# A nanobody interface with a cyanobacterial DUF2442 protein

The starting design was a 118-residue nanobody (VHH) directed at a DUF2442 domain-containing protein from Cyanobacteriota.

Target sequence: MLYKITKLTIEADHKLRIFYANESNIVVDFNPIIEKGGVLSKLAAPEFFAQVSIGESGRYIQWPEEIEFCADALWFESHPKDNKFQASNEELLTK

Starting design: QGQLVESGGGLVQPGGSLRLSCADAGDTFASSALAWYRQAPGKERELVARILLSGRIKYADFVKGRFTISRDNAKSTLYLQMNSLKPEDTAMYYCARAGLGSYLYDYWGQGTRVTVSA

Predicted structure:
């Protein structure tokens, strides 16, 4: 099932509330991503962070500097049990 | 299973062409940012080309129009068409996938060797 983003709201401390077409929403904390450094550290600046937008058909979110995040992957960060590939990946890794 | 398998490398003369392929067994191919990197002996791994989730493509400056990245979502395959090859293109070429987002490459292939010499 493809997850589609319909709305974004910016919350304090580099958190983003992401609304999906399935009428659910999640909150993603971007601080761990910012701490990875490089281009991703630009997200730390509030005015840069505020430039987020929804990509084509709600399939990703994007910022300037070619920063993009997948709608499905963001969902699975909050709902790991919904990710059938996580179970398969764990099984393969233990072999 | 998230494994990337590169192919199409080999020995080629200067000015020649090769087409690299990267097969992805995972179900997230169409929803991933994809890239080719290379590593010459004694050097650090460097970006060659990438395709973002938006479909935007970026090439490294050294490519200078000689390489073309593309993907075929029906075949879950990423390609790198390399033309006008030079000895300095000799390297191991790696396919990479960023599942979560750009700059966060979480899977890498084993690489395919490209050797450009007379």
């Amino acid at each position: 099932m493809l997850y589609k983003i319909t709305k974004l709201t910016i919350e304090a401390d580099h958190k983003l509330r992401i609304f999906y077409a399935n009428e659910s929403n999640i909150v993603v904390d971007f601080n761990p991503i910012i701490e990875k450094g490089g281009v991703l550290s630009k997200l730390a600046a509030p005015e840069f962070f505020a430039q987020v937008s929804i990509g084509e058909s709600g399939r990703y979110i994007q910022w300037p500097e070619e920063i993009e995040f997948c709608a499905d992957a963001l969902w699975f960060e909050s709902h790991p049990k919904d990710n059938k590939f996580q179970a398969s990946n764990e099984e393969l890794l233990t072999k | 299973q998230g494994q990337l398998v590169e192919s199409g490398g080999g020995l080629v003369q200067p000015g020649g062409s090769l087409r690299l392929s990267c097969a992805d067994a995972g179900d997230t191919f169409a929803s991933s940012a994809l890239a080719w990197y290379r590593q010459a002996p004694g050097k650090e791994r460097e970006l060659v080309a990438r395709i973002l989730l938006s479909g935007r493509i970026k090439y490294a400056d050294f490519v200078k129009g000689r390489f073309t990245i593309s993907r075929d979502n029906a075949k879950s395959t990423l390609y790198l068409q390399m033309n006008s090859l030079k000895p300095e293109d000799t390297a191991m070429y790696y396919c990479a996938r960023a599942g979560l987002g750009s700059y966060l490459y979480d899977y890498w292939g084993q690489g395919t060797r490209v050797t450009v010499s007379a």

All structures and binding outcomes here were computed, and none was checked by experiment. Numbering runs sequentially along each chain, not by an antibody scheme.

The binder's CDR2 and CDR3 met at the target strand spanning I67 to C70. CDR2 faced the target's Y60 and its acidic E66 and E68. CDR3 paired with the strand's backbone and reached helical target residues, including V39, L40 and A73, while CDR1 rested against target F85. Each variant was made from, and compared with, the best design so far, called the reference.

## The loops around target C70

The first edit was L to R at position 100, where leucine touched target F69, A73 and L74. The predicted interaction kept about the strength of the reference. Arginine retained A73 and a backbone hydrogen bond to C70, and a new salt bridge to E77 may have offset the lost packing. The edit was not kept.

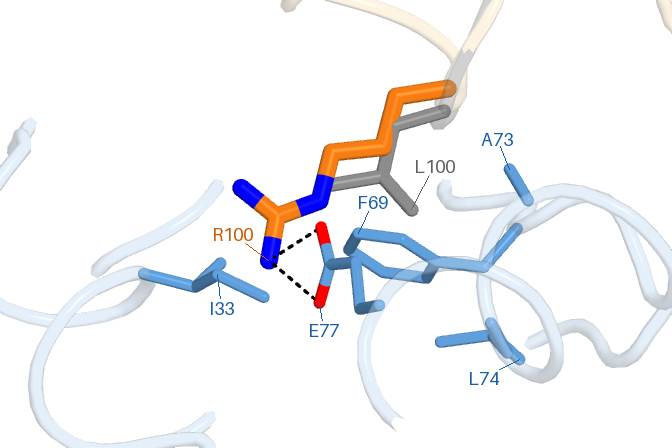
L to R at position 100, with the old side chain gray, the new one orange, and target F69, A73, L74 and E77 blue. Here and below, any dashes link polar atoms that lie close in one sampled model; some don't hold up in repeat predictions, and the text doesn't count them.

S to Y at position 31 replaced a serine that grazed target R59 and C70. Versus the reference, this was probably an equally good binder in the model, and it was set aside. Tyrosine reached target L2, apparently to little benefit.

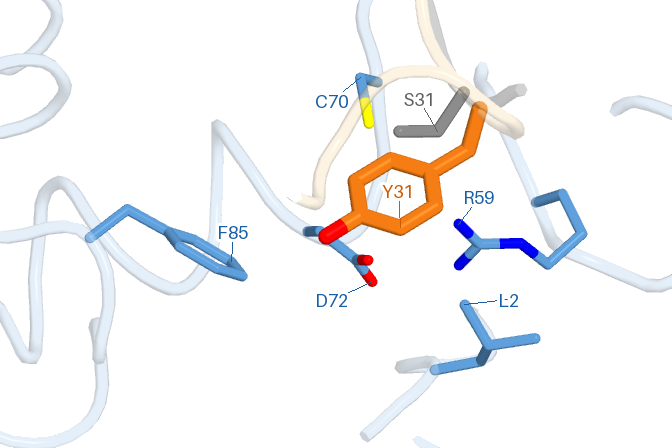
S to Y at position 31, with target L2, R59 and C70.

One variant combined S to L at position 31, R to G at position 50 and S to Y at position 54. Binder R50 had a salt bridge to target E66, while S54 touched Y60 and hydrogen-bonded to E68. The model indicated greatly impaired binding, with no reliable placement. Removing polar partners of both acids was a possible cause.

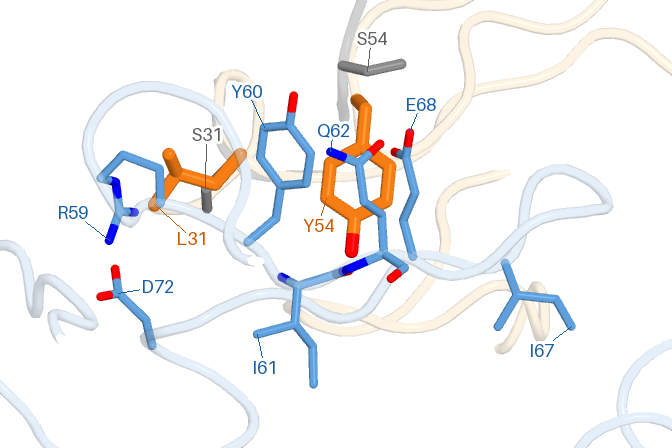
S to Y at position 54 and S to L at position 31, overlaid on the reference pose, with target R59, Y60 and E68.

S to V at position 31 altered the peripheral serine alone. The modelled interface was plausibly as stable as before. Valine likewise only brushed target R59 and C70, and serine stayed.

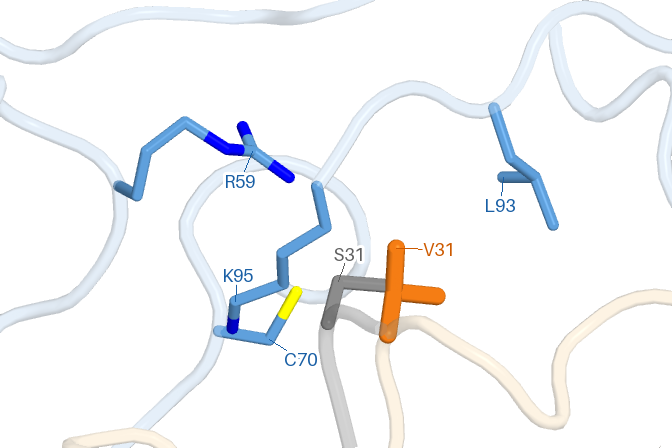
S to V at position 31, with target R59 and C70.

## Along the target strand

L to K at position 53 came with Y to H at position 107. Binder L53 lay against target Y60, E68, F69 and C70, whereas Y107 had no lasting contact. Predicted affinity declined, and the binding geometry was uncertain. Lysine's charge may have suited this largely nonpolar patch poorly, though neither edit was tested alone.

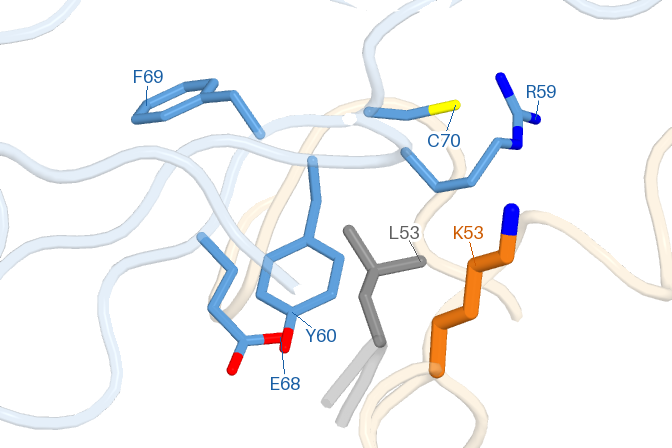
L to K at position 53, overlaid on the reference pose, with target R59, Y60 and F69.

G to W at position 101 replaced a glycine that skimmed target E68 and F69. The computed interaction lost strength against the reference. No dependable pose emerged; perhaps the bulky ring disturbed the backbone pairing on either side.

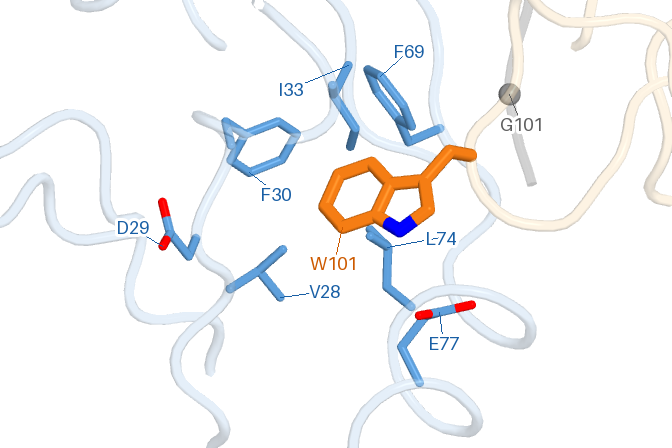
G to W at position 101, overlaid on the reference pose, with target I33, F69 and L74.

L to V at position 53, on the Y60 patch, accompanied S to R at position 102, whose serine hydrogen-bonded to the backbone of target E66 and E68. This variant was predicted to be a far weaker binder, and could not be placed with confidence. Valine may have filled the patch less well, or arginine may have crowded the strand.

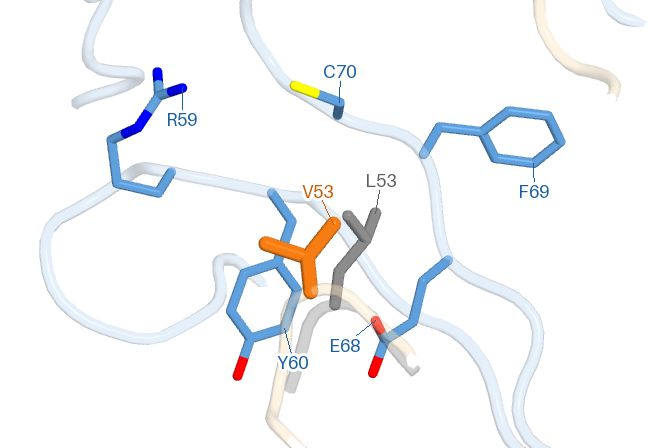
L to V at position 53, with target Y60, E68, F69 and C70.

## Target E66, E68 and their surroundings

K to R at position 58 changed a lysine that scarcely reached target E66. The model indicated improved binding, and this became the reference. Arginine packed against E66 and formed a salt bridge, probably helped by its broad guanidinium group. Binder L104 also gained contact with target F69.

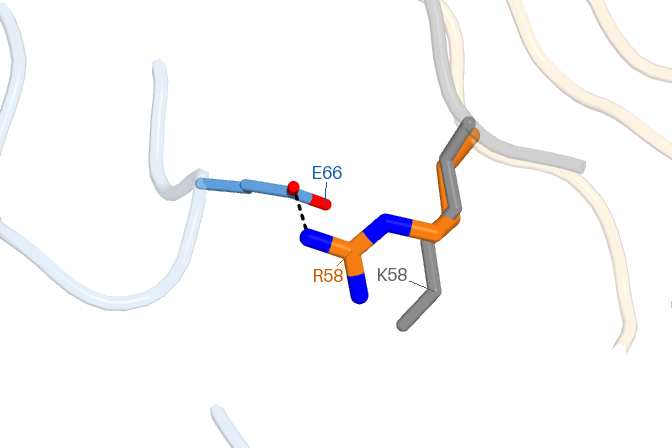
K to R at position 58, with target E66.

Next came L to Y at position 53, on the Y60 patch, with G to R at position 99, where glycine grazed target C70 and A73. The modelled interface was plausibly more stable, and both edits were carried forward. Both positions kept their earlier contacts, which left the gain unexplained.

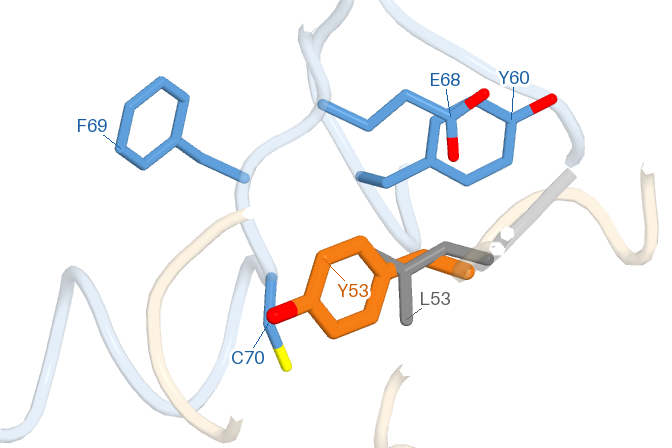
L to Y at position 53, with target Y60, E68, F69 and C70.

R to P at position 50, L to D at position 52 and L to F at position 104 were made together. Binder R50 paired with target E66, L52 covered E66 and E68, and L104 touched K36, L40 and F69. Predicted affinity fell steeply, with no trustworthy pose. Removing a positive charge and adding an acid beside two glutamates was one likely problem.

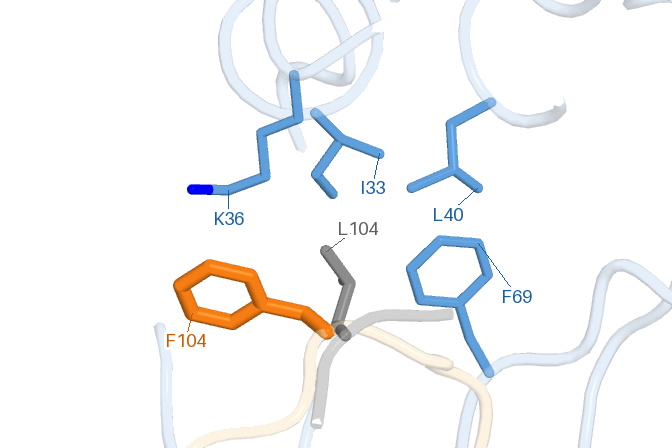
L to F at position 104, overlaid on the reference pose, with target K36, L40 and F69.

A to I at position 33 enlarged a binder residue with no regular target contact. The computed interaction lost strength. Isoleucine just reached target E68, and a salt bridge that binder R56 made to E68 in the reference disappeared, possibly accounting for the decline.

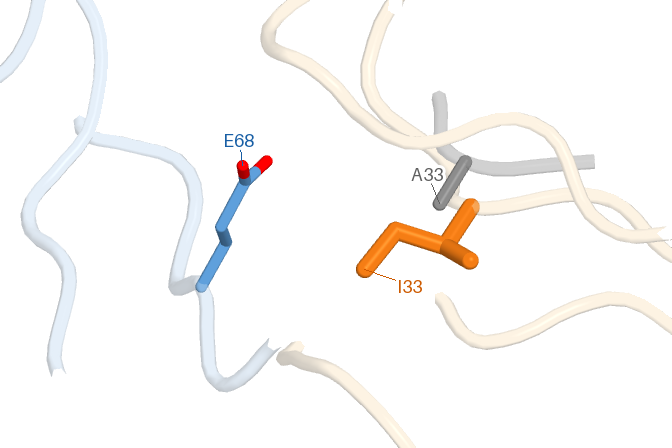
A to I at position 33, with target E68.

S to R at position 54 replaced the serine hydrogen-bonded to target E68. Versus the reference, this was probably the weaker binder in the model. Arginine lay against target R59 and Y60 but lost the bonds to E68. A new salt bridge from binder R99 to target E77 apparently did not compensate.

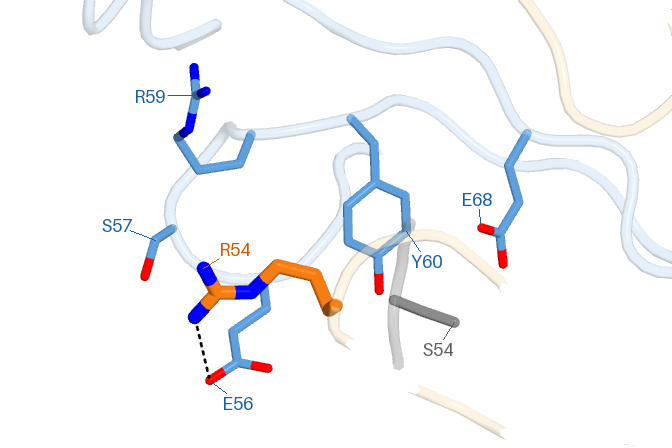
S to R at position 54, with target R59, Y60 and E68.

## The Y60 patch and the target's helices

S to M at position 31, Y to V at position 53 and Y to M at position 103 formed one variant. Binder S31 brushed target C70, Y53 covered the Y60 patch, and Y103 touched V39, L40 and I67 while bonding to the E65 backbone. The model indicated severely impaired binding. M31 spread over target C70, D72, A73, F76 and F85, but V53 packed only against C70 and M103 only against V39. Binder S102 also lost hydrogen bonds, so central losses seemed to outweigh gains at the rim.

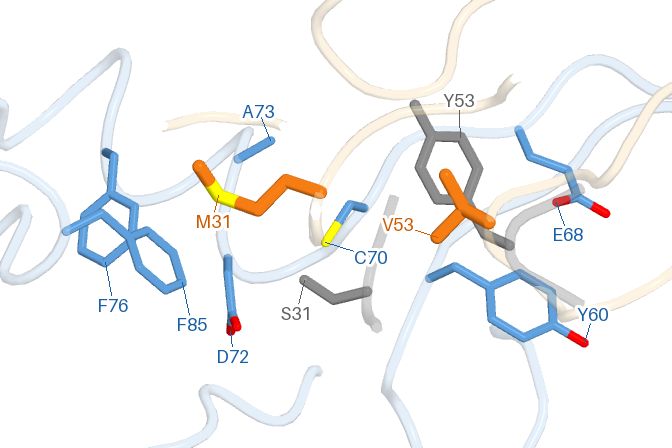
Y to V at position 53 and S to M at position 31, with target Y60, C70, F76 and F85.

R to N at positions 50 and 58 joined L to I at position 100. Both arginines paired with target E66, and the leucine touched F69, A73, L74 and E77. The predicted interface was plausibly far less stable, and its geometry was unresolved. Asparagine could not replace the salt bridges, and isoleucine's branching may have fitted poorly.

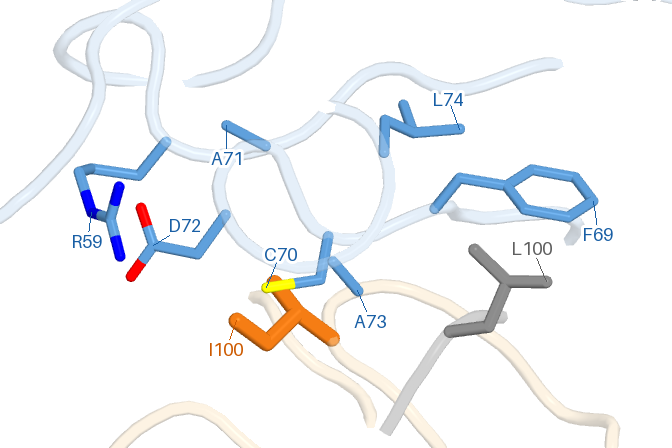
L to I at position 100, overlaid on the reference pose, with target F69, C70, A73 and L74.

Y to R at position 53 replaced the ring lying on target Y60, E68, F69 and C70. Predicted affinity dropped sharply. Those contacts vanished and arginine sat near target R59, suggesting charge repulsion on top of lost packing.

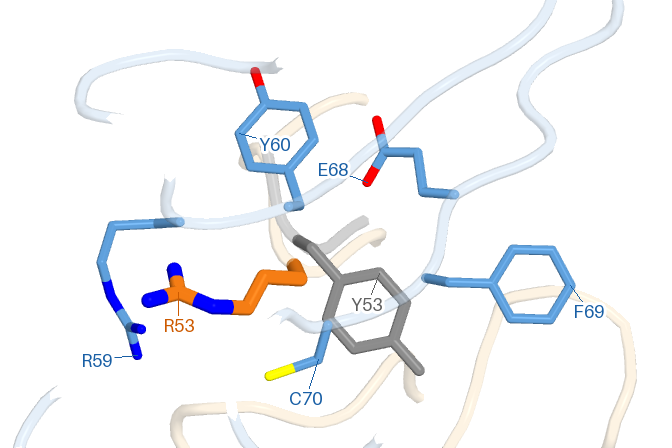
Y to R at position 53, with target R59, Y60 and E68.

## Target A73 and the acidic pair

R to Y at position 99 changed an arginine that only skimmed target C70 and A73. The computed interaction gained strength, making this the reference. Tyrosine settled against A73, whose small nonpolar side chain probably suited a flat ring.

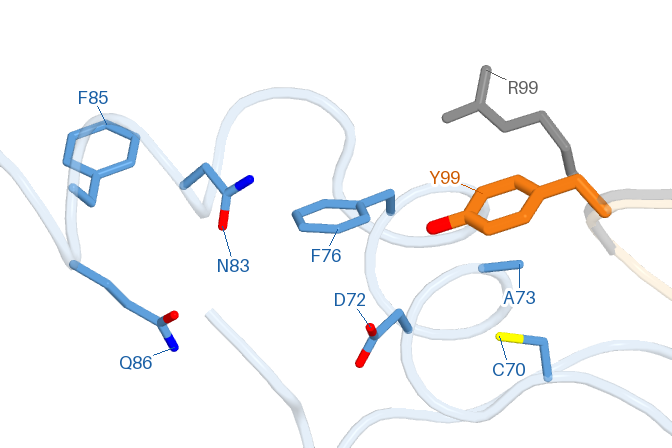
R to Y at position 99, with target C70, A73 and F76.

A to I at position 33 returned alongside Y to L at position 53 and R to S at position 56. Binder A33 had no steady partner, Y53 covered the Y60 patch, and R56 paired with target E68. The model indicated improved binding, and all three edits were kept. I33 grazed E68, L53 preserved the patch contacts, and S56 gave up the salt bridge. Target I67 now met binder S102 instead of Y103. These contacts did not explain the gain, though isoleucine, unfavorable alone, may have fitted better without R56.

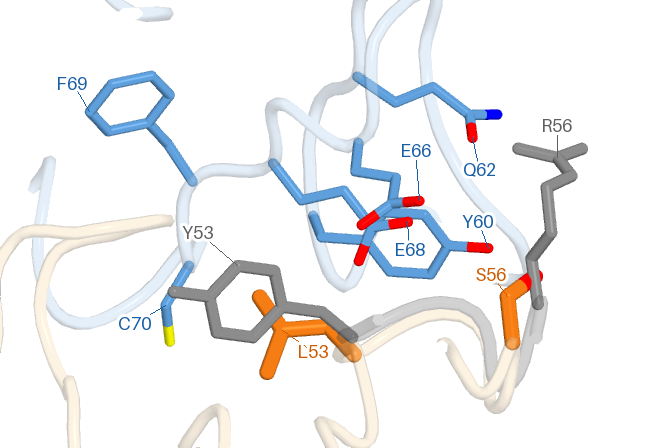
Y to L at position 53 and R to S at position 56, with target Y60, E66 and E68.

D to N at position 27, L to Y at position 52 and Y to L at position 99 were combined. Binder D27 touched target F85, L52 covered E66 and E68, and Y99 rested on A73. Modelled binding was impaired. N27 kept F85, and Y52 added a hydrogen bond to E66, but binder R50 lost its salt bridge there and L99 moved from A73 to F85. Either loss could have contributed.

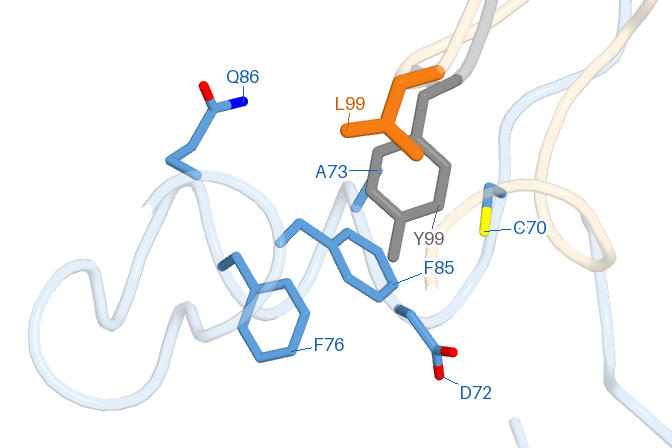
Y to L at position 99, with target A73, F76 and F85.

## The whole interface

The best design carried A to I at position 33, R to S at position 56, K to R at position 58 and G to Y at position 99, with leucine restored at 53. Its interface was confidently modelled, and its predicted binding was far better than the start's.

Final design: QGQLVESGGGLVQPGGSLRLSCADAGDTFASSILAWYRQAPGKERELVARILLSGSIRYADFVKGRFTISRDNAKSTLYLQMNSLKPEDTAMYYCARAYLGSYLYDYWGQGTRVTVSA

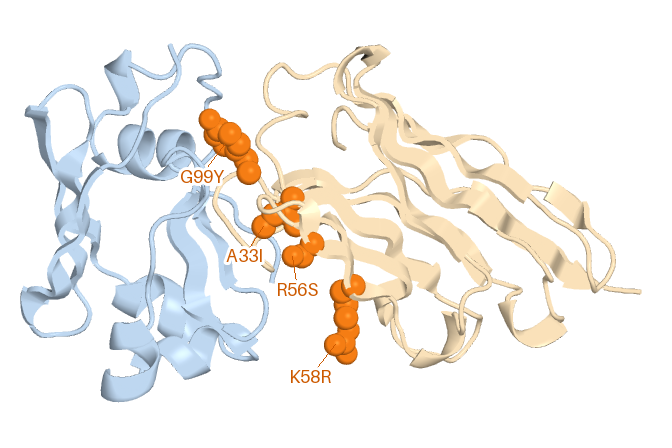
The final complex, with the target pale blue, the binder pale orange and side chains that differ from the start as orange spheres.

The predictions favored a binder that held the target strand through backbone bonds from L100 and S102, with a small G101 between them. Target E66 was best served by arginines at binder positions 50 and 58, and target E68 by a compact hydrogen-bonding serine at 54, with L52 covering both acids. Binder position 53 suited leucine or tyrosine against target Y60, and position 99 suited tyrosine against target A73. Binder Y103 and L104 covered the helical surface around target L40, although neither was edited alone.

The predictions disfavored positive charge at binder position 53, near target R59, and bulky residues at 54 or 101. Variants that removed R50, S102 or Y103, or put valine at 53, also fared badly, always alongside other edits. Single edits at position 31, and trading packing for a salt bridge at 100, brought no predicted gain.